Scientist: What is the target, and where does the binder sit?

Colleague: It is an S-protein homolog from tea, Camellia sinensis. An antibody Fv covers strands rich in aromatic side chains and neighbouring loops with several acidic residues. All structures and outcomes here are computed, so real binding may differ.

Scientist: Here is the target: MKKSFIPLVILTFHLLCSTTMSGLFPSYWVYIINNLPANSNSLQVHCQSKDDDLGMRTLQTNQEFNWFFRVNLIGTTLFFCHFYWNTKDISFAVYDSRLDSYCSTALQDNYCYWSVRADGFYISNDEMTWIEINNWPS

And the starting Fv, numbered sequentially along each chain: VH: QVQLVQSGAEVKKPGASVKVSCKAFGYTFTSYRIHWVRQAPGQGLEWVGWIDPDNGQTNYAQKFQGRVTMTRDTSISTAYMELSRLRSDDTAVYYCARRVSPLRPLDIWGQGTMVTVSS VL: DIQMTQSPSSVSASVGDRVTIACRASESIYKKLNWYQQRPGKAPQLLIYAADKLQSGVPSRFSGSGSGTDFTLTINSLQPEDFATYYCQQSIHQSTTFGGGTKLEIK

The two are predicted to dock like this:
Amino acid sequence: MKKSFIPLVILTFHLLCSTTMSGLFPSYWVYIINNLPANSNSLQVHCQSKDDDLGMRTLQTNQEFNWFFRVNLIGTTLFFCHFYWNTKDISFAVYDSRLDSYCSTALQDNYCYWSVRADGFYISNDEMTWIEINNWPS
Amino acid sequence: QVQLVQSGAEVKKPGASVKVSCKAFGYTFTSYRIHWVRQAPGQGLEWVGWIDPDNGQTNYAQKFQGRVTMTRDTSISTAYMELSRLRSDDTAVYYCARRVSPLRPLDIWGQGTMVTVSS
Amino acid sequence: DIQMTQSPSSVSASVGDRVTIACRASESIYKKLNWYQQRPGKAPQLLIYAADKLQSGVPSRFSGSGSGTDFTLTINSLQPEDFATYYCQQSIHQSTTFGGGTKLEIK
């Protein structure tokens, strides 16, 4: 696939100029996106780490929320979310170091987009290529 | 060459519907969302919604919910926006634009389609 | 919804001038702000993304700055082709919004 940013001399330049800080303390955006069917009940999501409680969020279809952080030097940064939809719920890590390869970009920041769908939970760094990581419990 | 080419100008009466097309060239159509943005004469840009051409999912601005339908035909790399129950204040140029992730700018715009609604 | 407020609504300037255009978001959008240039009778074109990164092919006289809620587009040494309308846009949410526009006119 050809992205308008991949052949960007600007992207390469910014990567080289910015990598000193990004390489030492990589930064991440995490997005939680409700991609459940239209007319579905709302999605409730509670995300937190050891130090931050992001609160309970109620998302209608196509709504989202996000946050930004830098990982610690030891690689122990963890964010986990508890998802509620209809009578189902599930909890799992939406970021930890095992997910780095799914979220890595050539940009200054890395991106973990989570698409919450009726058939599972998908991660992407570009909102174009999606990988299923988890499913709703039966 | 990457481009979006839109259908020609339309003149409609109040109460009618209009369907504008946006054909993609030079890139993988299903890999980028298509946004629709309109501009009334002498006014600014107003977001109408987007479609994901891979799975057909849409998101509409609340103002247009119930009157707009966005679809696509992946076999001909074409997105569509249909606006129903037209009013005179729907008179505008309608643009399609490609969204690039992860930063979500609109990097390529169609030439625009003028839709005129007059009695 | 995030409200995007541009100021001024119009500005008159001469070729060679330095012009700044402001955009203010109703809540923090970090650096998720894009700038578009629209010449009369033409479609908008992406000018700057992520607040301060120039799109390919955009002259270096354009620059962007800001983070959080306050953003600035600067044009150094205006050229005749720069007389256009400029729009900011938040891209932190998939339900995006545009500022009201700033028209840059020849004095």
């Amino acid at each position: 696939m050809k992205k308008s940013f991949i052949p960007l001399v600007i992207l390469t330049f910014h990567l080289l100029c910015s990598t000193t800080m990004s390489g030492l303390f990589p930064s991440y955006w995490v997005y939680i996106i409700n991609n459940l069917p239209a007319n579905s009940n709302s999605l409730q999501v509670h995300c937190q780490s050891k130090d931050d409680d992001l609160g309970m969020r109620t998302l209608q279809t196509n709504q989202e929320f996000n946050w930004f952080f830098r990982v610690n030097l030891i690689g122990t940064t963890l964010f986990f979310c508890h998802f509620y939809w209809n009578t189902k719920d599930i909890s799992f890590a939406v970021y930890d170091s095992r997910l780095d390869s799914y979220c890595s970009t050539a940009l200054q920041d890395n991106y973990c987009y989570w698409s919450v769908r009726a058939d599972g939970f998908y991660i992407s760094n570009d909102e174009m290529t999606w990988i299923e990581i988890n499913n709703w419990p039966s | 060459q990457v481009q979006l080419v839109q259908s020609g100008a339309e003149v409609k009466k109040p109460g009618a519907s209009v369907k504008v097309s946006c054909k993609a060239f030079g890139y993988t159509f299903t890999s980028y969302r298509i946004h629709w943005v309109r501009q009334a004469p002498g006014q600014g840009l107003e977001w109408v919604g987007w479609i994901d051409p891979d799975n057909g999912q849409t998101n509409y601005a609340q103002k247009f919910q119930g009157r707009v339908t966005m679809t696509r035909d992946t076999s001909i790399s074409t997105a569509y926006m249909e606006l129903s129950r037209l009013r005179s204040d729907d008179t505008a140029v309608y643009y399609c634009a490609r969204r690039v992730s992860p930063l979500r700018p609109l990097d390529i715009w169609g030439q625009g389609t003028m839709v005129t609604v007059s009695s | 919804d995030i409200q995007m407020t541009q100021s001024p609504s119009s500005v008159s300037a001469s070729v060679g001038d330095r012009v700044t255009i402001a955009c203010r978001a109703s809540e923090s959008i970090y650096k998720k702000l894009n700038w578009y240039q629209q010449r009369p009778g033409k479609a908008p074109q992406l000018l700057i993304y992520a607040a301060d990164k120039l799109q390919s092919g955009v002259p270096s006289r354009f620059s962007g700055s800001g983070s959080g809620t306050d953003f600035t587009l600067t044009i150094n040494s205006l050229q005749p082709e720069d007389f256009a309308t400029y729009y900011c846009q938040q891209s932190i949410h998939q339900s995006t919004t545009f500022g009201g526009g700033t028209k840059l006119e020849i004095k």

What happens with VL K31->Y and VL H93->N?

Colleague: This variant scores above the starting design and becomes the parent sequence. In CDR-L1, VL K31 has no stable partner, whereas the tyrosine lies against target W29 and D109 and hydrogen bonds to both, and to target Y111. VL position 93, in CDR-L3, only grazes target E64 and N66 either way. VL K32 gains a hydrogen bond to target Y31, while the VL I92 backbone loses one to target N66. Tyrosine's ring and hydroxyl plausibly suit this aromatic and polar patch, though neither substitution is tested alone.

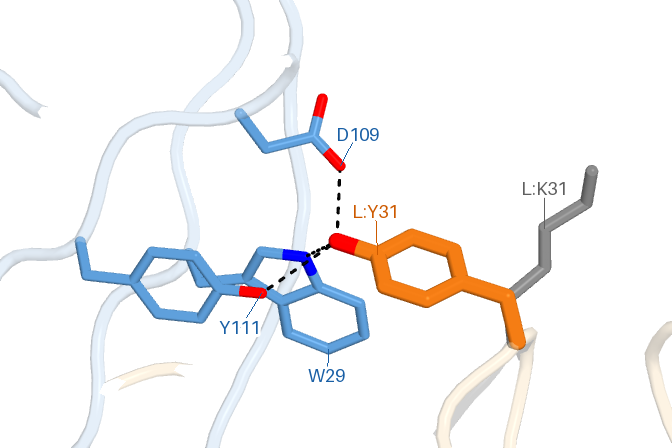
VL K31->Y beside target W29, D109 and Y111, with the old side chain gray, the new one orange and target residues blue. Here and below, any dashes link polar atoms that lie close in one sampled model; the discussion ignores those that don't recur across predictions.

Scientist: What about VH S31->L, R99->Y and P102->W?

Colleague: That scores far below the parent sequence. In the parent's CDR-H3, VH R99 forms a salt bridge with target E127, and VH P102 nestles against target L107, Y111 and Y113, its backbone hydrogen bonding to Y113. VH S31 just brushes target M128. The variant has no reliable placement. Tryptophan may be too bulky for the proline's niche, but any of the three could contribute.

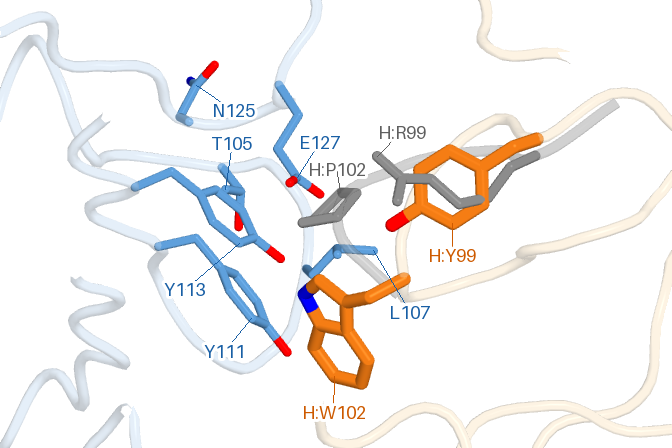
VH P102->W and R99->Y, overlaid on the parent pose near target L107, Y111, Y113 and E127.

Scientist: And VL N93->R alone?

Colleague: It scores far below the parent sequence. The asparagine hardly meets target E64 and N66, yet with arginine the binding position becomes uncertain. Such faint contacts don't explain the drop.

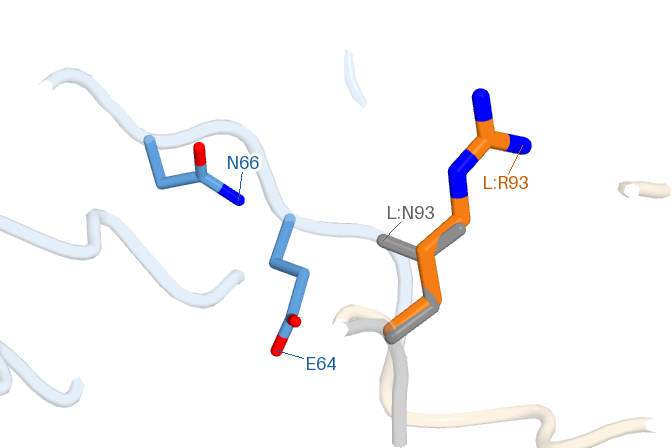
VL N93->R, overlaid on the parent pose near target E64 and N66.

Scientist: How do VH N59->H, P102->N and R104->S fare?

Colleague: Together they score far below the parent sequence, with no dependable pose. In the parent, VH N59 rests on target N62, while VH R104 lies against target Y31 and forms salt bridges with E64 and E127. Serine cannot reach as far, and a polar asparagine may fit poorly in the hydrophobic niche of VH P102. Their effects cannot be separated.

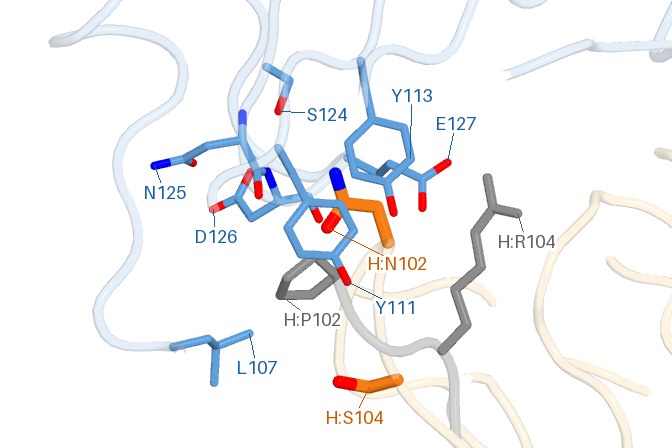
VH P102->N and R104->S, overlaid on the parent pose near target L107, Y111, Y113 and E127.

Scientist: What of VH L103->F with VL I92->L?

Colleague: The pair scores far below the parent sequence. VH L103 sits against target L107 and Y111, and the VL I92 backbone hydrogen bonds to target Y31. The new contacts are uncertain. Both replacements remain hydrophobic, which suggests that shape matters at one or both positions.

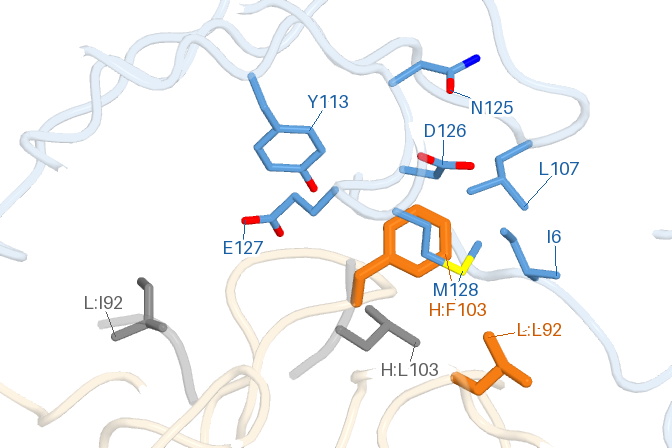
VH L103->F and VL I92->L, with target residues including L107, Y113 and E127.

Scientist: What does VL N93->Q do?

Colleague: This variant scores far below the parent sequence and cannot be placed with confidence. Glutamine keeps the amide and adds just one methylene. Since arginine is also longer, length may matter, although the marginal contacts with target E64 and N66 don't show why.

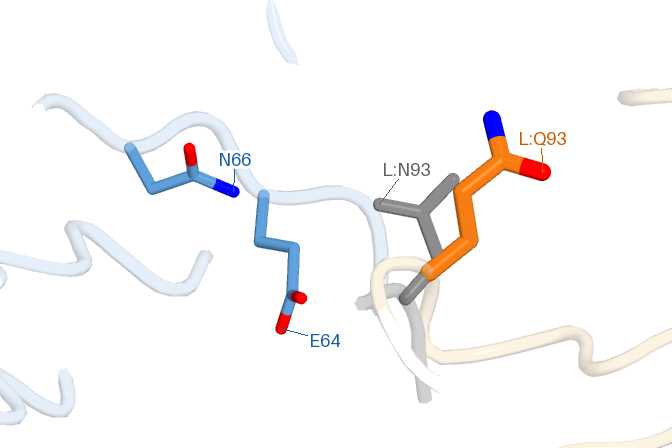
VL N93->Q, overlaid on the parent pose near target E64 and N66.

Scientist: And VH R99->K?

Colleague: Lysine scores far below the parent's arginine, leaving the pose unresolved. The arginine pairs with target E127. Lysine keeps the charge but lacks the flat guanidinium group, so positive charge alone appears insufficient in this parent sequence.

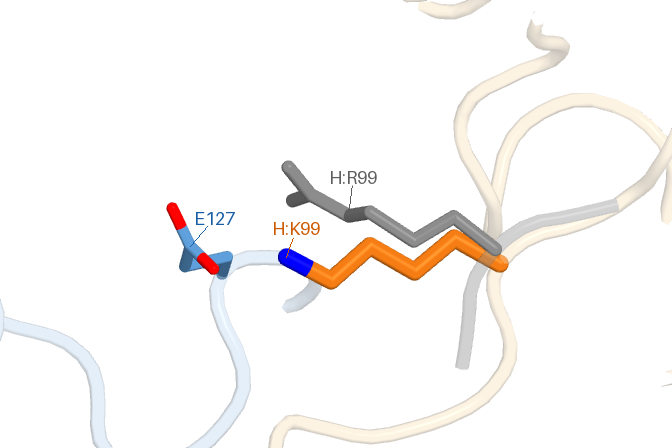
VH R99->K, overlaid on the parent pose near target E127.

Scientist: How about VH Q57->Y?

Colleague: It scores about level with the parent sequence and is not kept. In CDR-H2, the glutamine skims target N35 and N62, whereas the tyrosine settles against N35. That closer contact brings no clear predicted benefit.

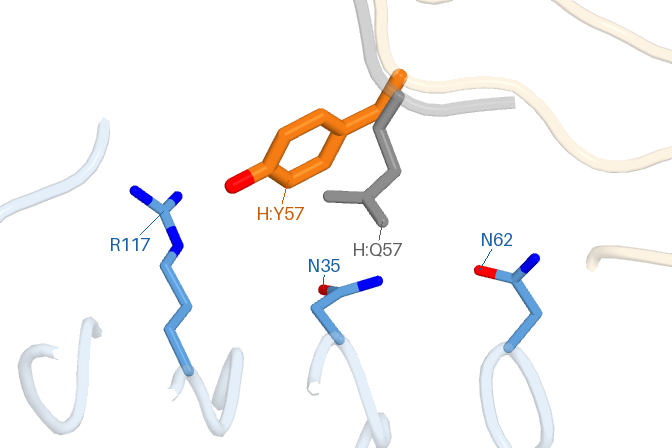
VH Q57->Y near target N35, N62 and R117.

Scientist: What comes of VH S31->D?

Colleague: It scores above the parent sequence and takes its place. Serine and aspartate alike only brush target M128 from CDR-H1, so the local contacts don't explain the gain. Elsewhere, VL I92 now leans on target W29, perhaps reflecting a small shift in the fit.

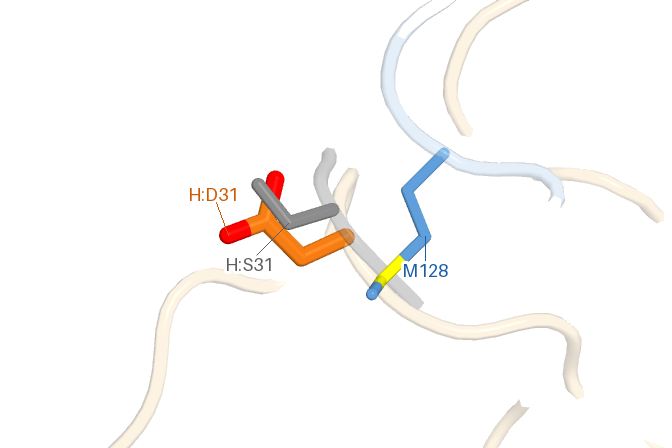
VH S31->D near target M128.

Scientist: And VH T58->Q with VL K32->S and VL Q94->R?

Colleague: That combination scores far below the parent sequence, with no trustworthy placement. In the parent, the VH T58 backbone hydrogen bonds to target N62, and VL K32 lies against target W29. VL Q94 rests on target E64 and hydrogen bonds to it and to the target N62 backbone. Serine may lose the packing, or arginine may fit poorly in glutamine's place.

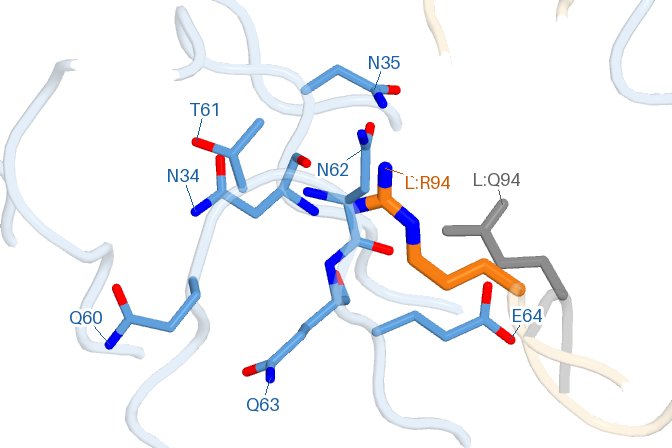
VL Q94->R, overlaid on the parent pose near target N62, Q63 and E64.

Scientist: What about VH R33->L and L103->V?

Colleague: They score far below the parent sequence, and the pose is uncertain. Leucine cannot reproduce the salt bridge from VH R33 to target E127, and the shorter valine may not reach target L107 and Y111. Either loss could matter.

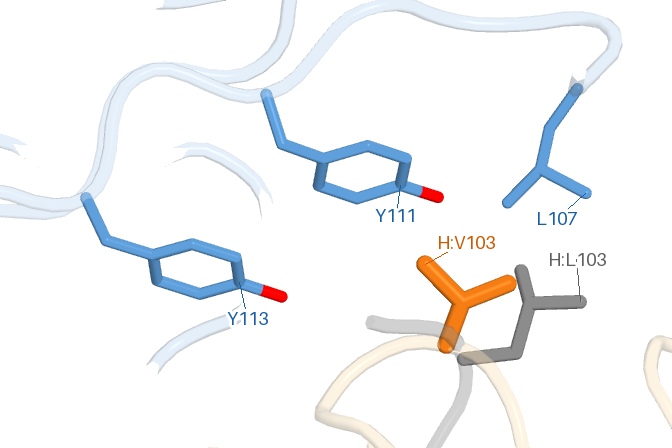
VH L103->V, overlaid on the parent pose near target L107, Y111 and Y113.

Scientist: And VH L106->F with VL Q94->D?

Colleague: This also scores far below the parent sequence, without a settled pose. VH L106 has no lasting target contact, so its replacement might act within the Fv. At VL position 94, aspartate shortens a hydrogen bonding side chain and could repel target E64.

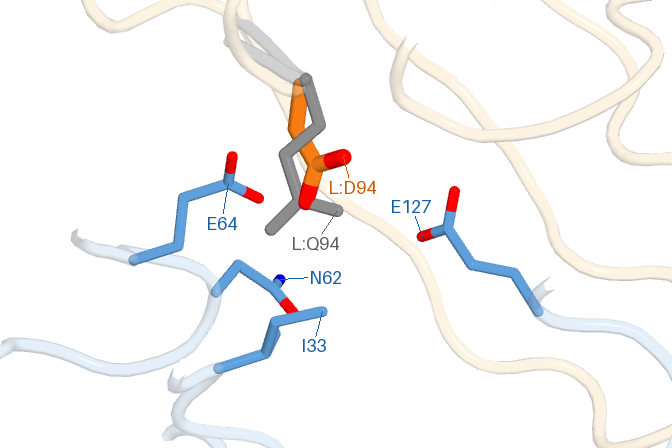
VL Q94->D, overlaid on the parent pose near target I33, N62, E64 and E127.

Scientist: How do VH R33->K, D52->N and P105->Y do?

Colleague: The variant scores above the parent sequence, and all three carry forward. VH K33 retains the salt bridge to target E127 and adds packing against target M128. VH N52 also meets M128, where aspartate had no steady contact, while VH position 105 makes no steady contact before or after. VL Y30 gains contact with target F68. Removing a negative charge near an acidic loop may help, but no single substitution can take the credit.

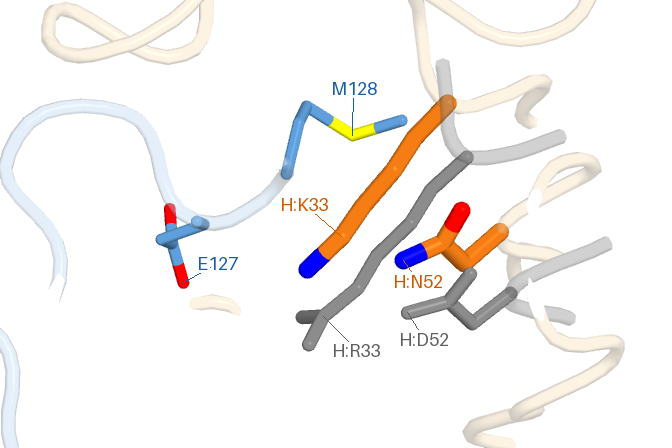
VH R33->K and D52->N near target E127 and M128.

Scientist: What about VH Y32->M, R99->H and R104->G?

Colleague: They score about even with the parent sequence, which stays. VH position 32 grazes target M128 either way. Histidine gives up the salt bridge to target E127, and glycine loses the contacts with target Y31, E64 and E127. VH K33 shifts its packing from target M128 to E127, and VL Q94 trades its hydrogen bonds to target N62 and E64 for one to E127. This rearrangement may compensate, and neither arginine appears indispensable in this setting.

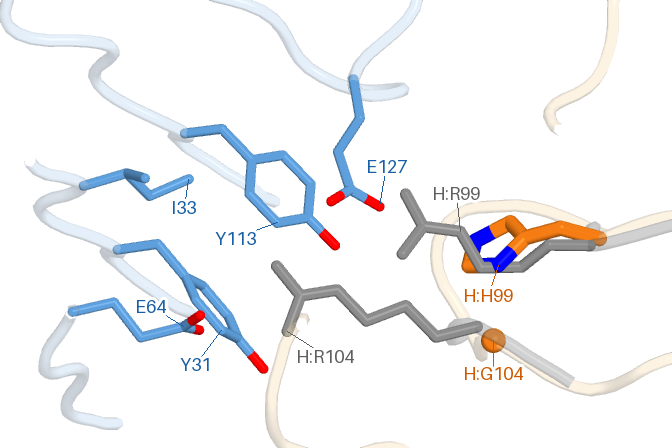
VH R104->G and R99->H near target Y31, E64 and E127.

Scientist: Which design is best overall?

Colleague: The one with VL K31->Y and H93->N plus VH S31->D, R33->K, D52->N and P105->Y. It scores far above the start, and its predicted interface is confident.

Its sequence is: VH: QVQLVQSGAEVKKPGASVKVSCKAFGYTFTDYKIHWVRQAPGQGLEWVGWINPDNGQTNYAQKFQGRVTMTRDTSISTAYMELSRLRSDDTAVYYCARRVSPLRYLDIWGQGTMVTVSS VL: DIQMTQSPSSVSASVGDRVTIACRASESIYYKLNWYQQRPGKAPQLLIYAADKLQSGVPSRFSGSGSGTDFTLTINSLQPEDFATYYCQQSINQSTTFGGGTKLEIK

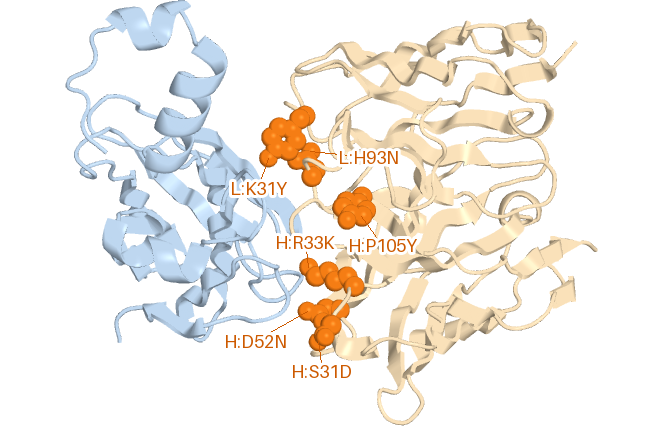
The final complex, with the target pale blue, the binder pale orange and side chains that differ from the start as orange spheres.

Scientist: So what does this target want from a binder?

Colleague: The predictions favor tyrosines at VL 30 and 31, with VL K32 and I92, around target W29. They favor compact hydrophobic VH P102 and L103 at the patch around target L107, and a neutral amide at VL 94 for target N62 and E64. VH K33 and N52 cover target M128. Positive side chains at VH 33, 99 and 104 meet target E127, though the last two can be replaced in one combination. Aspartate is preferred to serine at VH 31, for unclear reasons.

They disfavor arginine or glutamine at VL 93 and, where tried, lysine at VH 99. Variants altering VH P102, VH L103 or VL Q94 all score far below their parent sequences, but each carries other substitutions, so that caution is less certain.